Engineer: How does a small helical binder cover a leucine-rich surface while accommodating the charged side chains and polar loop beside it? That is the problem at this site on a bacterial DUF4143 domain-containing protein.

The target sequence is: MPVPTTIAAYDAFILYPAHRYDIKGKRILKQEKKYYAVDLGMRRILCSNNVRDIGRLLENVVFLELMRREGDVYVGQSSGGEIDFVTNGPGGRRYYQVSESVHDSATLDRELSSLRAVRDNYPKTLITLDDERPYSHEDIRQVYALDWLLNEDHKKQ

The starting 63-residue minibinder is: DLENQIKLIDEQKEILQEVIELLEEKEKKGEISKNKKTILNIVKAFKKIYKRLKKQLEEKLKQ

In silico complex, binder last:
């Protein structure tokens, strides 16, 4: 079983595992983990002439920032689909969806529907690269990613 | 542990700085795409986050 090799890769910040979390059952799932490229993958993605995926880069950067802020970051799993990140910090549970843009209404509706399907009152945040003032879709807060990464999203009231 | 966290932060900052320098060189030459400019801004923000975190951890380590 190559578990020790996998652990060594995690220690070098090459891959960081995110366990899947059953939101309804409130338990960690043993299913295949989602892995985030942290250092070597990021350099290759950022420097490639064929990088197509700012959304994936943004998702990876948000994951790392959430790990730094809260320690326990999971991919949420429900009967209706996947929540990009679920955290269980000292202040309670929080949910995040990350998208490059939600200017397209169909994309916005999908991201909001995913968060609304969770059906609890824990904070729900949609993080995008749409450079707009923070605002709320009912109980879901939308914030600009660069402001969120710098912890300045509360200053643009 | 704080010392290990600081070491990891320094390693990340070095990688982020290398990416910044590569992309800024393209920007100076007018050869940077809109997508790469967005990536540059993300990486710059993240480096600032790491600089702040390192400073805080170093102050805690001295206590």
């Amino acid at each position: 079983m190559p578990v020790p090799t996998t652990i060594a890769a995690y220690d070098a910040f090459i891959l960081y595992p995110a366990h899947r979390y059953d939101i309804k059952g409130k338990r960690i799932l043993k299913q295949e983990k989602k892995y985030y490229a942290v250092d070597l993958g990021m350099r290759r993605i950022l420097c490639s002439n064929n990088v197509r995926d700012i959304g994936r880069l943004l998702e990876n950067v948000v994951f790392l920032e959430l790990m730094r802020r809260e320690g326990d970051v999971y991919v949420g799993q429900s009967s209706g689909g996947e929540i990009d990140f679920v955290t269980n910090g000292p202040g309670g549970r929080r949910y995040y969806q990350v998208s490059e843009s939600v200017h397209d209404s169909a994309t916005l509706d999908r991201e909001l529907s995913s968060l609304r399907a969770v059906r609890d009152n824990y904070p729900k945040t949609l993080i995008t690269l749409d450079d707009e003032r923070p605002y709320s879709h009912e109980d879901i807060r939308q914030v600009y990613a660069l402001d969120w990464l710098l912890n300045e999203d509360h200053k643009k009231q | 542990d704080l010392e290990n966290q600081i070491k990891l932060i320094d390693e990340q900052k070095e990688i982020l700085q290398e990416v910044i320098e590569l992309l800024e060189e393209k920007e100076k030459k007018g050869e940077i795409s809109k997508n790469k400019k967005t990536i540059l801004n993300i990486v710059k923000a993240f480096k600032k986050i790491y600089k702040r975190l390192k400073k805080q951890l170093e102050e805690k380590l001295k206590q």

Analyst: Every structure and binding outcome here is computed, and none is measured. Each step makes one mutation in the template, meaning the best design so far.

Engineer: What does L23I do in the binder's first helix?

Analyst: It makes the design less likely to bind, by the model. L23 has no consistent target contact, yet with isoleucine the binder cannot be placed reliably. Branching near the backbone may suit the helix less well, but the contacts give no explanation.

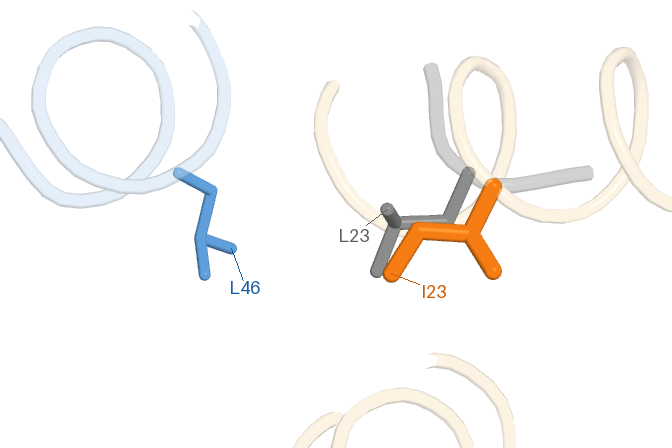
L23I is shown near target L46, with the old side chain gray, the new one orange and target residues blue. Dashes in these pictures mark polar contacts in a single prediction; a bond that most other predictions lack is treated as absent in the text.

Engineer: And T38V, in the second helix?

Analyst: The predicted chance of binding is about the same. Threonine rests against target I54, while the similarly sized valine only grazes I54 and L129. Trading a hydroxyl for a methyl seems to add little, so T38 stays.

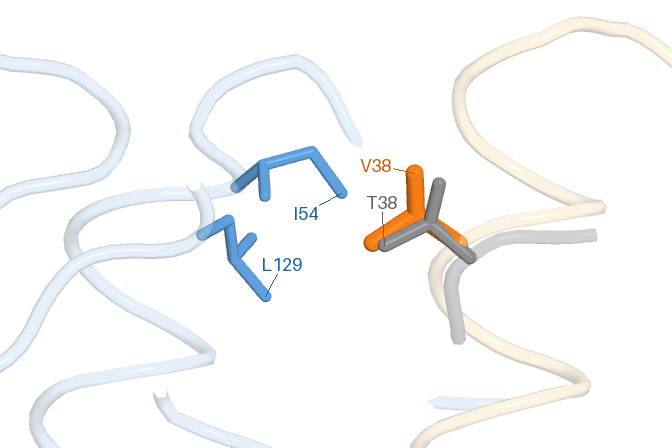
T38V is shown with target I54 and L129.

Engineer: Further along that helix, what about I49A?

Analyst: Binding becomes less likely, by the model. I49 lies against target E65, R68 and L149, and alanine yields no dependable complex. A lone methyl probably cannot reach the leucine or the carbon stems of those charged residues.

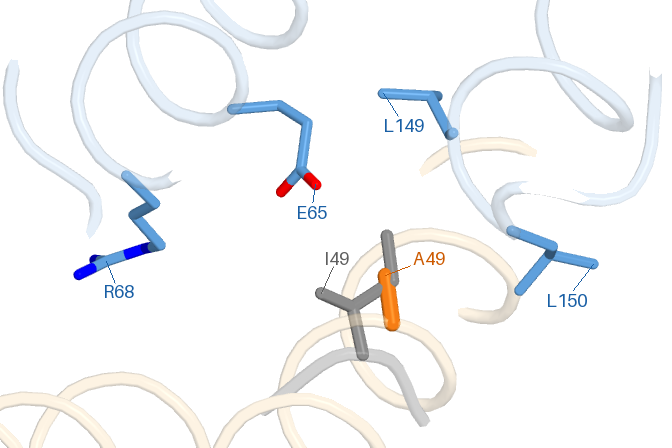
I49A is shown with target E65, R68, L149 and L150.

Engineer: How does F46E, also in helix two, fare?

Analyst: The model finds it about as likely to bind. Phenylalanine touches target V61 and L64; glutamate keeps V61 and forms a salt bridge with R68. Binder R52 also switches its salt bridge from target E152 to E65. The new pairing may offset the lost packing, and the template keeps F46.

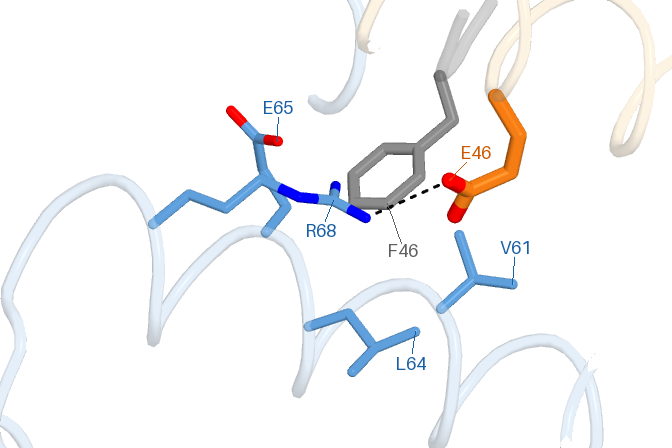
F46E is shown with target V61, L64, E65 and R68.

Engineer: What happens with K36Q, early in the second helix?

Analyst: This design is far more likely to bind, by the model, and becomes the template. Lysine only brushes target S48, N49 and V51. Glutamine nestles against S48 and N49, hydrogen bonding to N49 and to the backbone of C47 and S48. Its amide can both donate and accept hydrogen bonds, which plausibly suits this loop.

The binder also shifts. Its L22 meets target C47, its N41 meets L146, and its A45 moves from L150 to L149, while its R52 loses the E152 salt bridge.

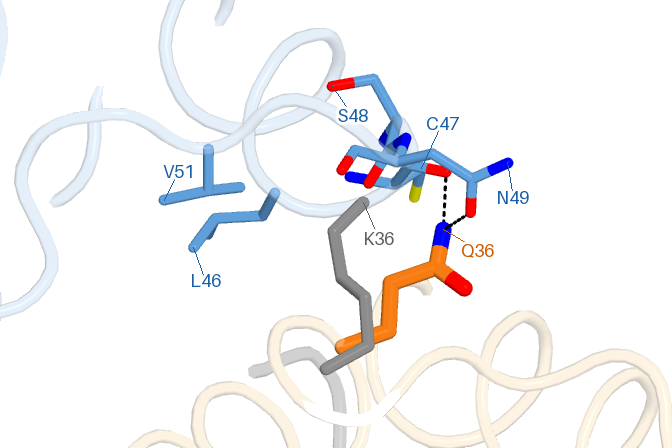
K36Q is shown with target C47, S48, N49 and V51.

Engineer: On that template, what does K48W do?

Analyst: It lowers the modelled likelihood of binding. Either side chain reaches target L150 from helix two, but with tryptophan, target L149 loses both its packing with binder I49 and its backbone hydrogen bond from binder R52. The bulky ring may disturb its neighbours.

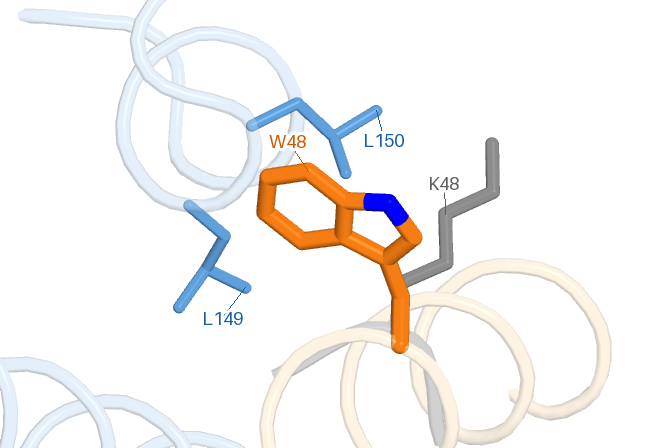
K48W is shown with target L149 and L150.

Engineer: And I42L, in the same helix?

Analyst: By the model, it is more likely to bind, so it is carried forward. Leucine keeps isoleucine's contacts with target L57 and L129 and adds L58. Branching further from the backbone seems to fit this hydrophobic patch better, even though binder V19, L22 and A45 lose contact with target R43, C47 and L149, respectively.

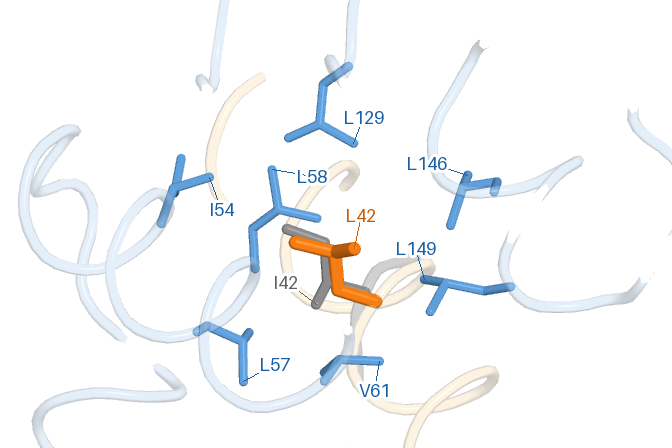
I42L is shown with target residues including L57, L58 and L129.

Engineer: One turn along, what about A45L?

Analyst: That design is far less likely to bind, by the model. In this template A45 sits against target L150, and leucine leaves the binder without a reliable placement. There may be room for little more than a methyl.

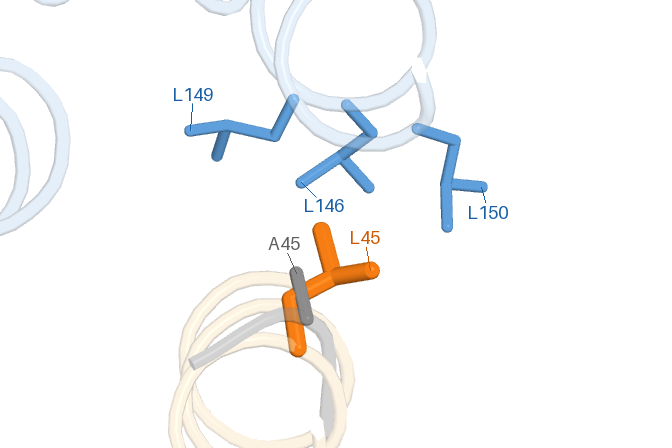
A45L is shown with target L146, L149 and L150.

Engineer: Back in the first helix, how does E18F do?

Analyst: The predicted chance of binding falls sharply. E18 forms a salt bridge with target R43, whereas phenylalanine finds no lasting partner. Losing the charge pair is a likely cause.

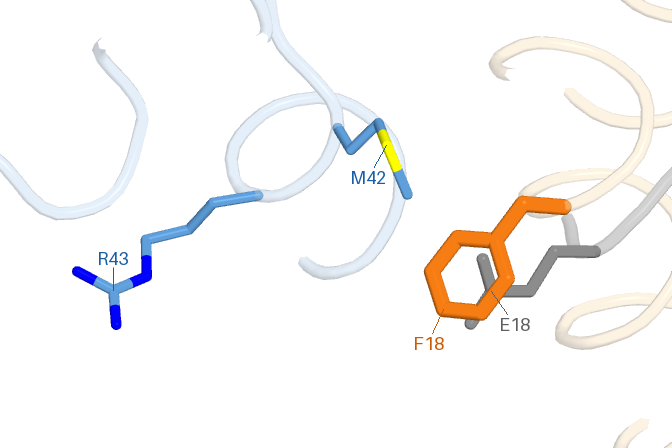
E18F is shown with target M42 and R43.

Engineer: What does the step to L42M give?

Analyst: A design much less likely to bind, by the model. Leucine's fit against target L57, L58 and L129 gives way to an uncertain complex. Methionine is also hydrophobic, but longer and more flexible, so shape appears to matter here.

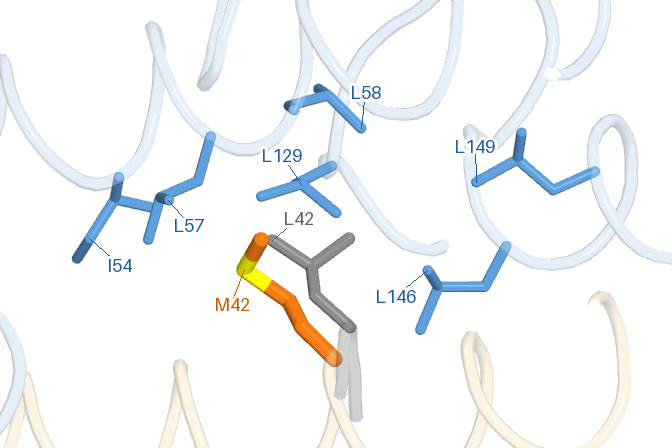
L42M is shown with target residues including L57, L58 and L129.

Engineer: And N35L, near the start of helix two?

Analyst: The model makes binding far less likely. Both residues touch target I54, so that contact doesn't explain the drop. A polar amide may be better suited to the nearby loop.

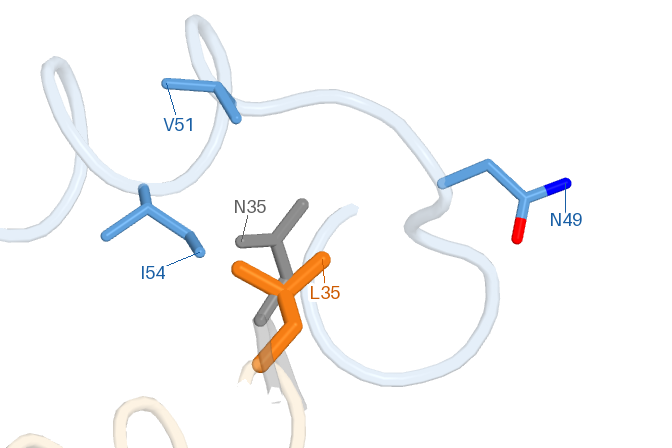
N35L is shown with target N49, V51 and I54.

Engineer: How does E18W compare with the template?

Analyst: It is less likely to bind, by the model. The salt bridge to target R43 disappears and tryptophan makes no stable contact, although binder R52 gains a bridge to target E65. Both aromatic replacements point to the value of the acid.

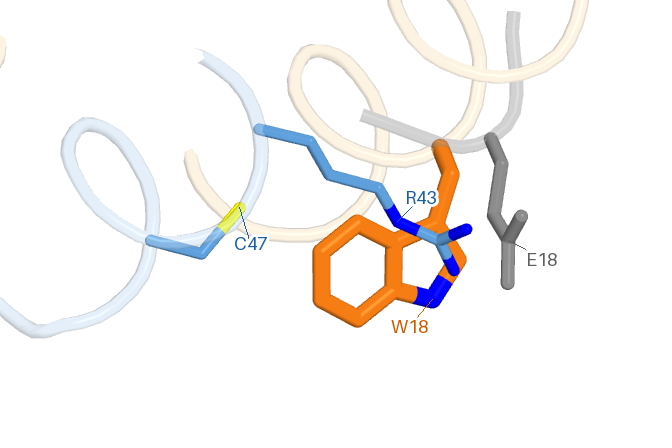
E18W is shown with target R43 and C47.

Engineer: What about K48I?

Analyst: Its computed likelihood of binding is lower. Isoleucine still touches target L150, but contacts move elsewhere. Binder Q5, L8 and Q12 pick up target Y16, A12 and D39, while binder N35, L42 and L53 lose target I54, L129 and R68. The first helix's gains apparently don't repay the second's losses.

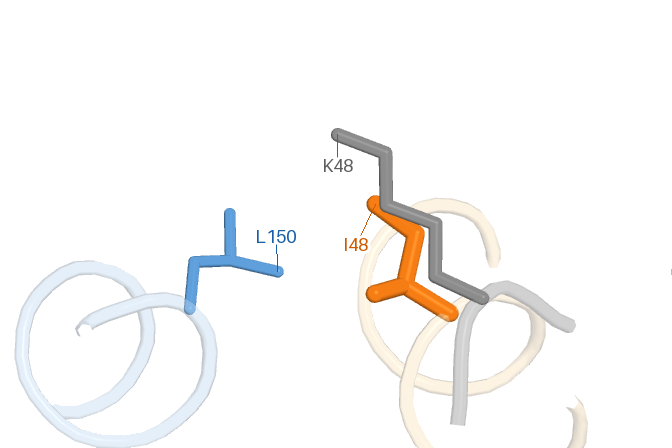
K48I is shown with target L150.

Engineer: And A45W?

Analyst: Binding is far less likely, by the model. Alanine tucks against target L150, but tryptophan produces no trustworthy arrangement of the two chains. Together with leucine's result, that suggests crowding.

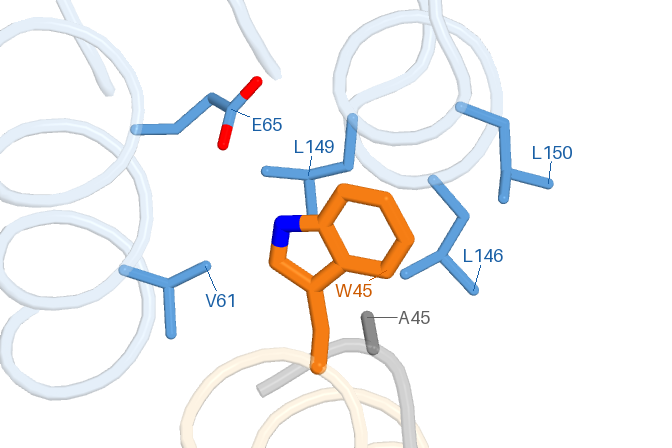
A45W is shown with target V61, E65, L146, L149 and L150.

Engineer: What does F46E do now that the template carries Q36 and L42?

Analyst: Here it makes the design more likely to bind, by the model, and joins the template. Phenylalanine touches target L57, N60, V61 and L64; glutamate touches only V61, with no R68 salt bridge this time. Target L149 gains binder A45 but loses its contacts with binder I49 and R52.

These contacts don't readily explain the gain, though removing the ring might let the helix settle differently. The same mutation is neutral in the starting design, so its effect depends on the background.

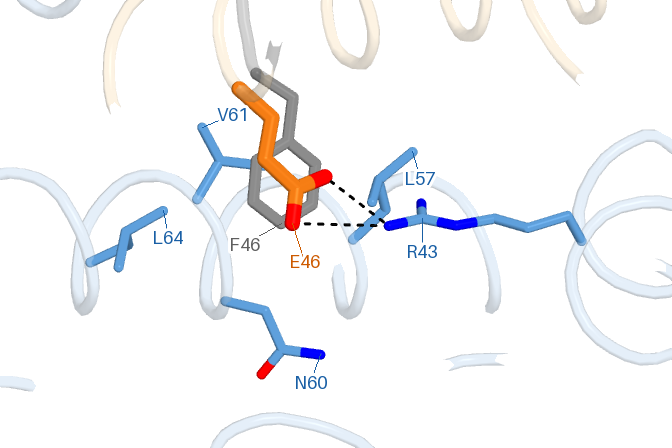
F46E is shown with target R43, L57, N60, V61 and L64.

Engineer: How does I49L fare from there?

Analyst: The model rates it much less likely to bind. Isoleucine contacts target L64 and E65, whereas leucine contacts E65 and L149. Binder R52 gains target L150 and a hydrogen bond to the L149 backbone, but binder A45 loses L149 and binder Q56 loses target R68. Isoleucine's shape may hold the helix in a better position, and it stays.

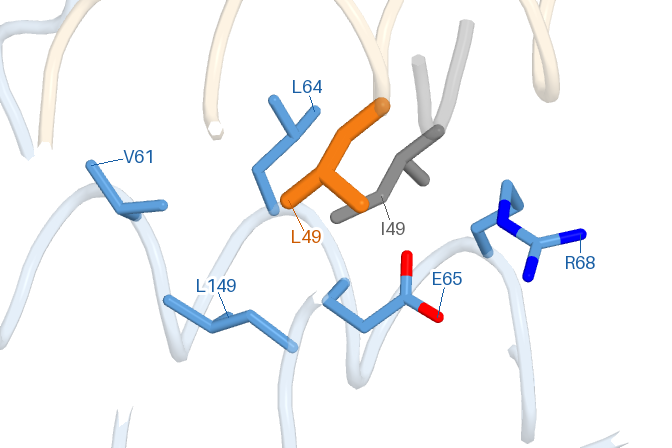
I49L is shown with target V61, L64, E65, R68 and L149.

Engineer: Which design ranks highest overall?

Analyst: The one carrying K36Q, I42L and F46E. By the model, it is far more likely to bind than the start, and its interface is predicted with confidence.

Its sequence is: DLENQIKLIDEQKEILQEVIELLEEKEKKGEISKNQKTILNLVKAEKKIYKRLKKQLEEKLKQ

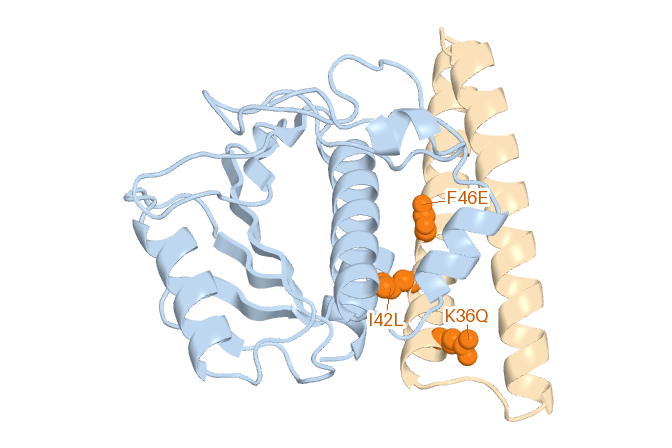
The final complex is shown with the target pale blue, the binder pale orange and the side chains changed by K36Q, I42L and F46E as orange spheres.

Engineer: So what does this target want from a binder?

Analyst: The predictions favor an interface carried mainly by the second helix, with closely fitted hydrophobic side chains. Binder L42 covers target L57, L58, L129 and L146, binder I39 meets I54 and L57, and binder I49 meets L64 and E65. Between them, a small alanine suits position 45, and glutamate suits 46 once Q36 and L42 are present.

Near the target's loop, the predictions favor amides at binder 35 and 36. Q36's hydrogen bonds appear when it is introduced, though in the final complex it is N35 that bonds to the backbone of target N49. They also favor keeping binder L23, K48 and E18, although E18's salt bridge is not among the final contacts.

The changes to avoid, by the model, are bulk at binder 45, aromatics at 18, leucine at 35, and tryptophan or isoleucine at 48. Nor are hydrophobic residues interchangeable: position 42 favors leucine over isoleucine or methionine, while 49 favors isoleucine over leucine or alanine.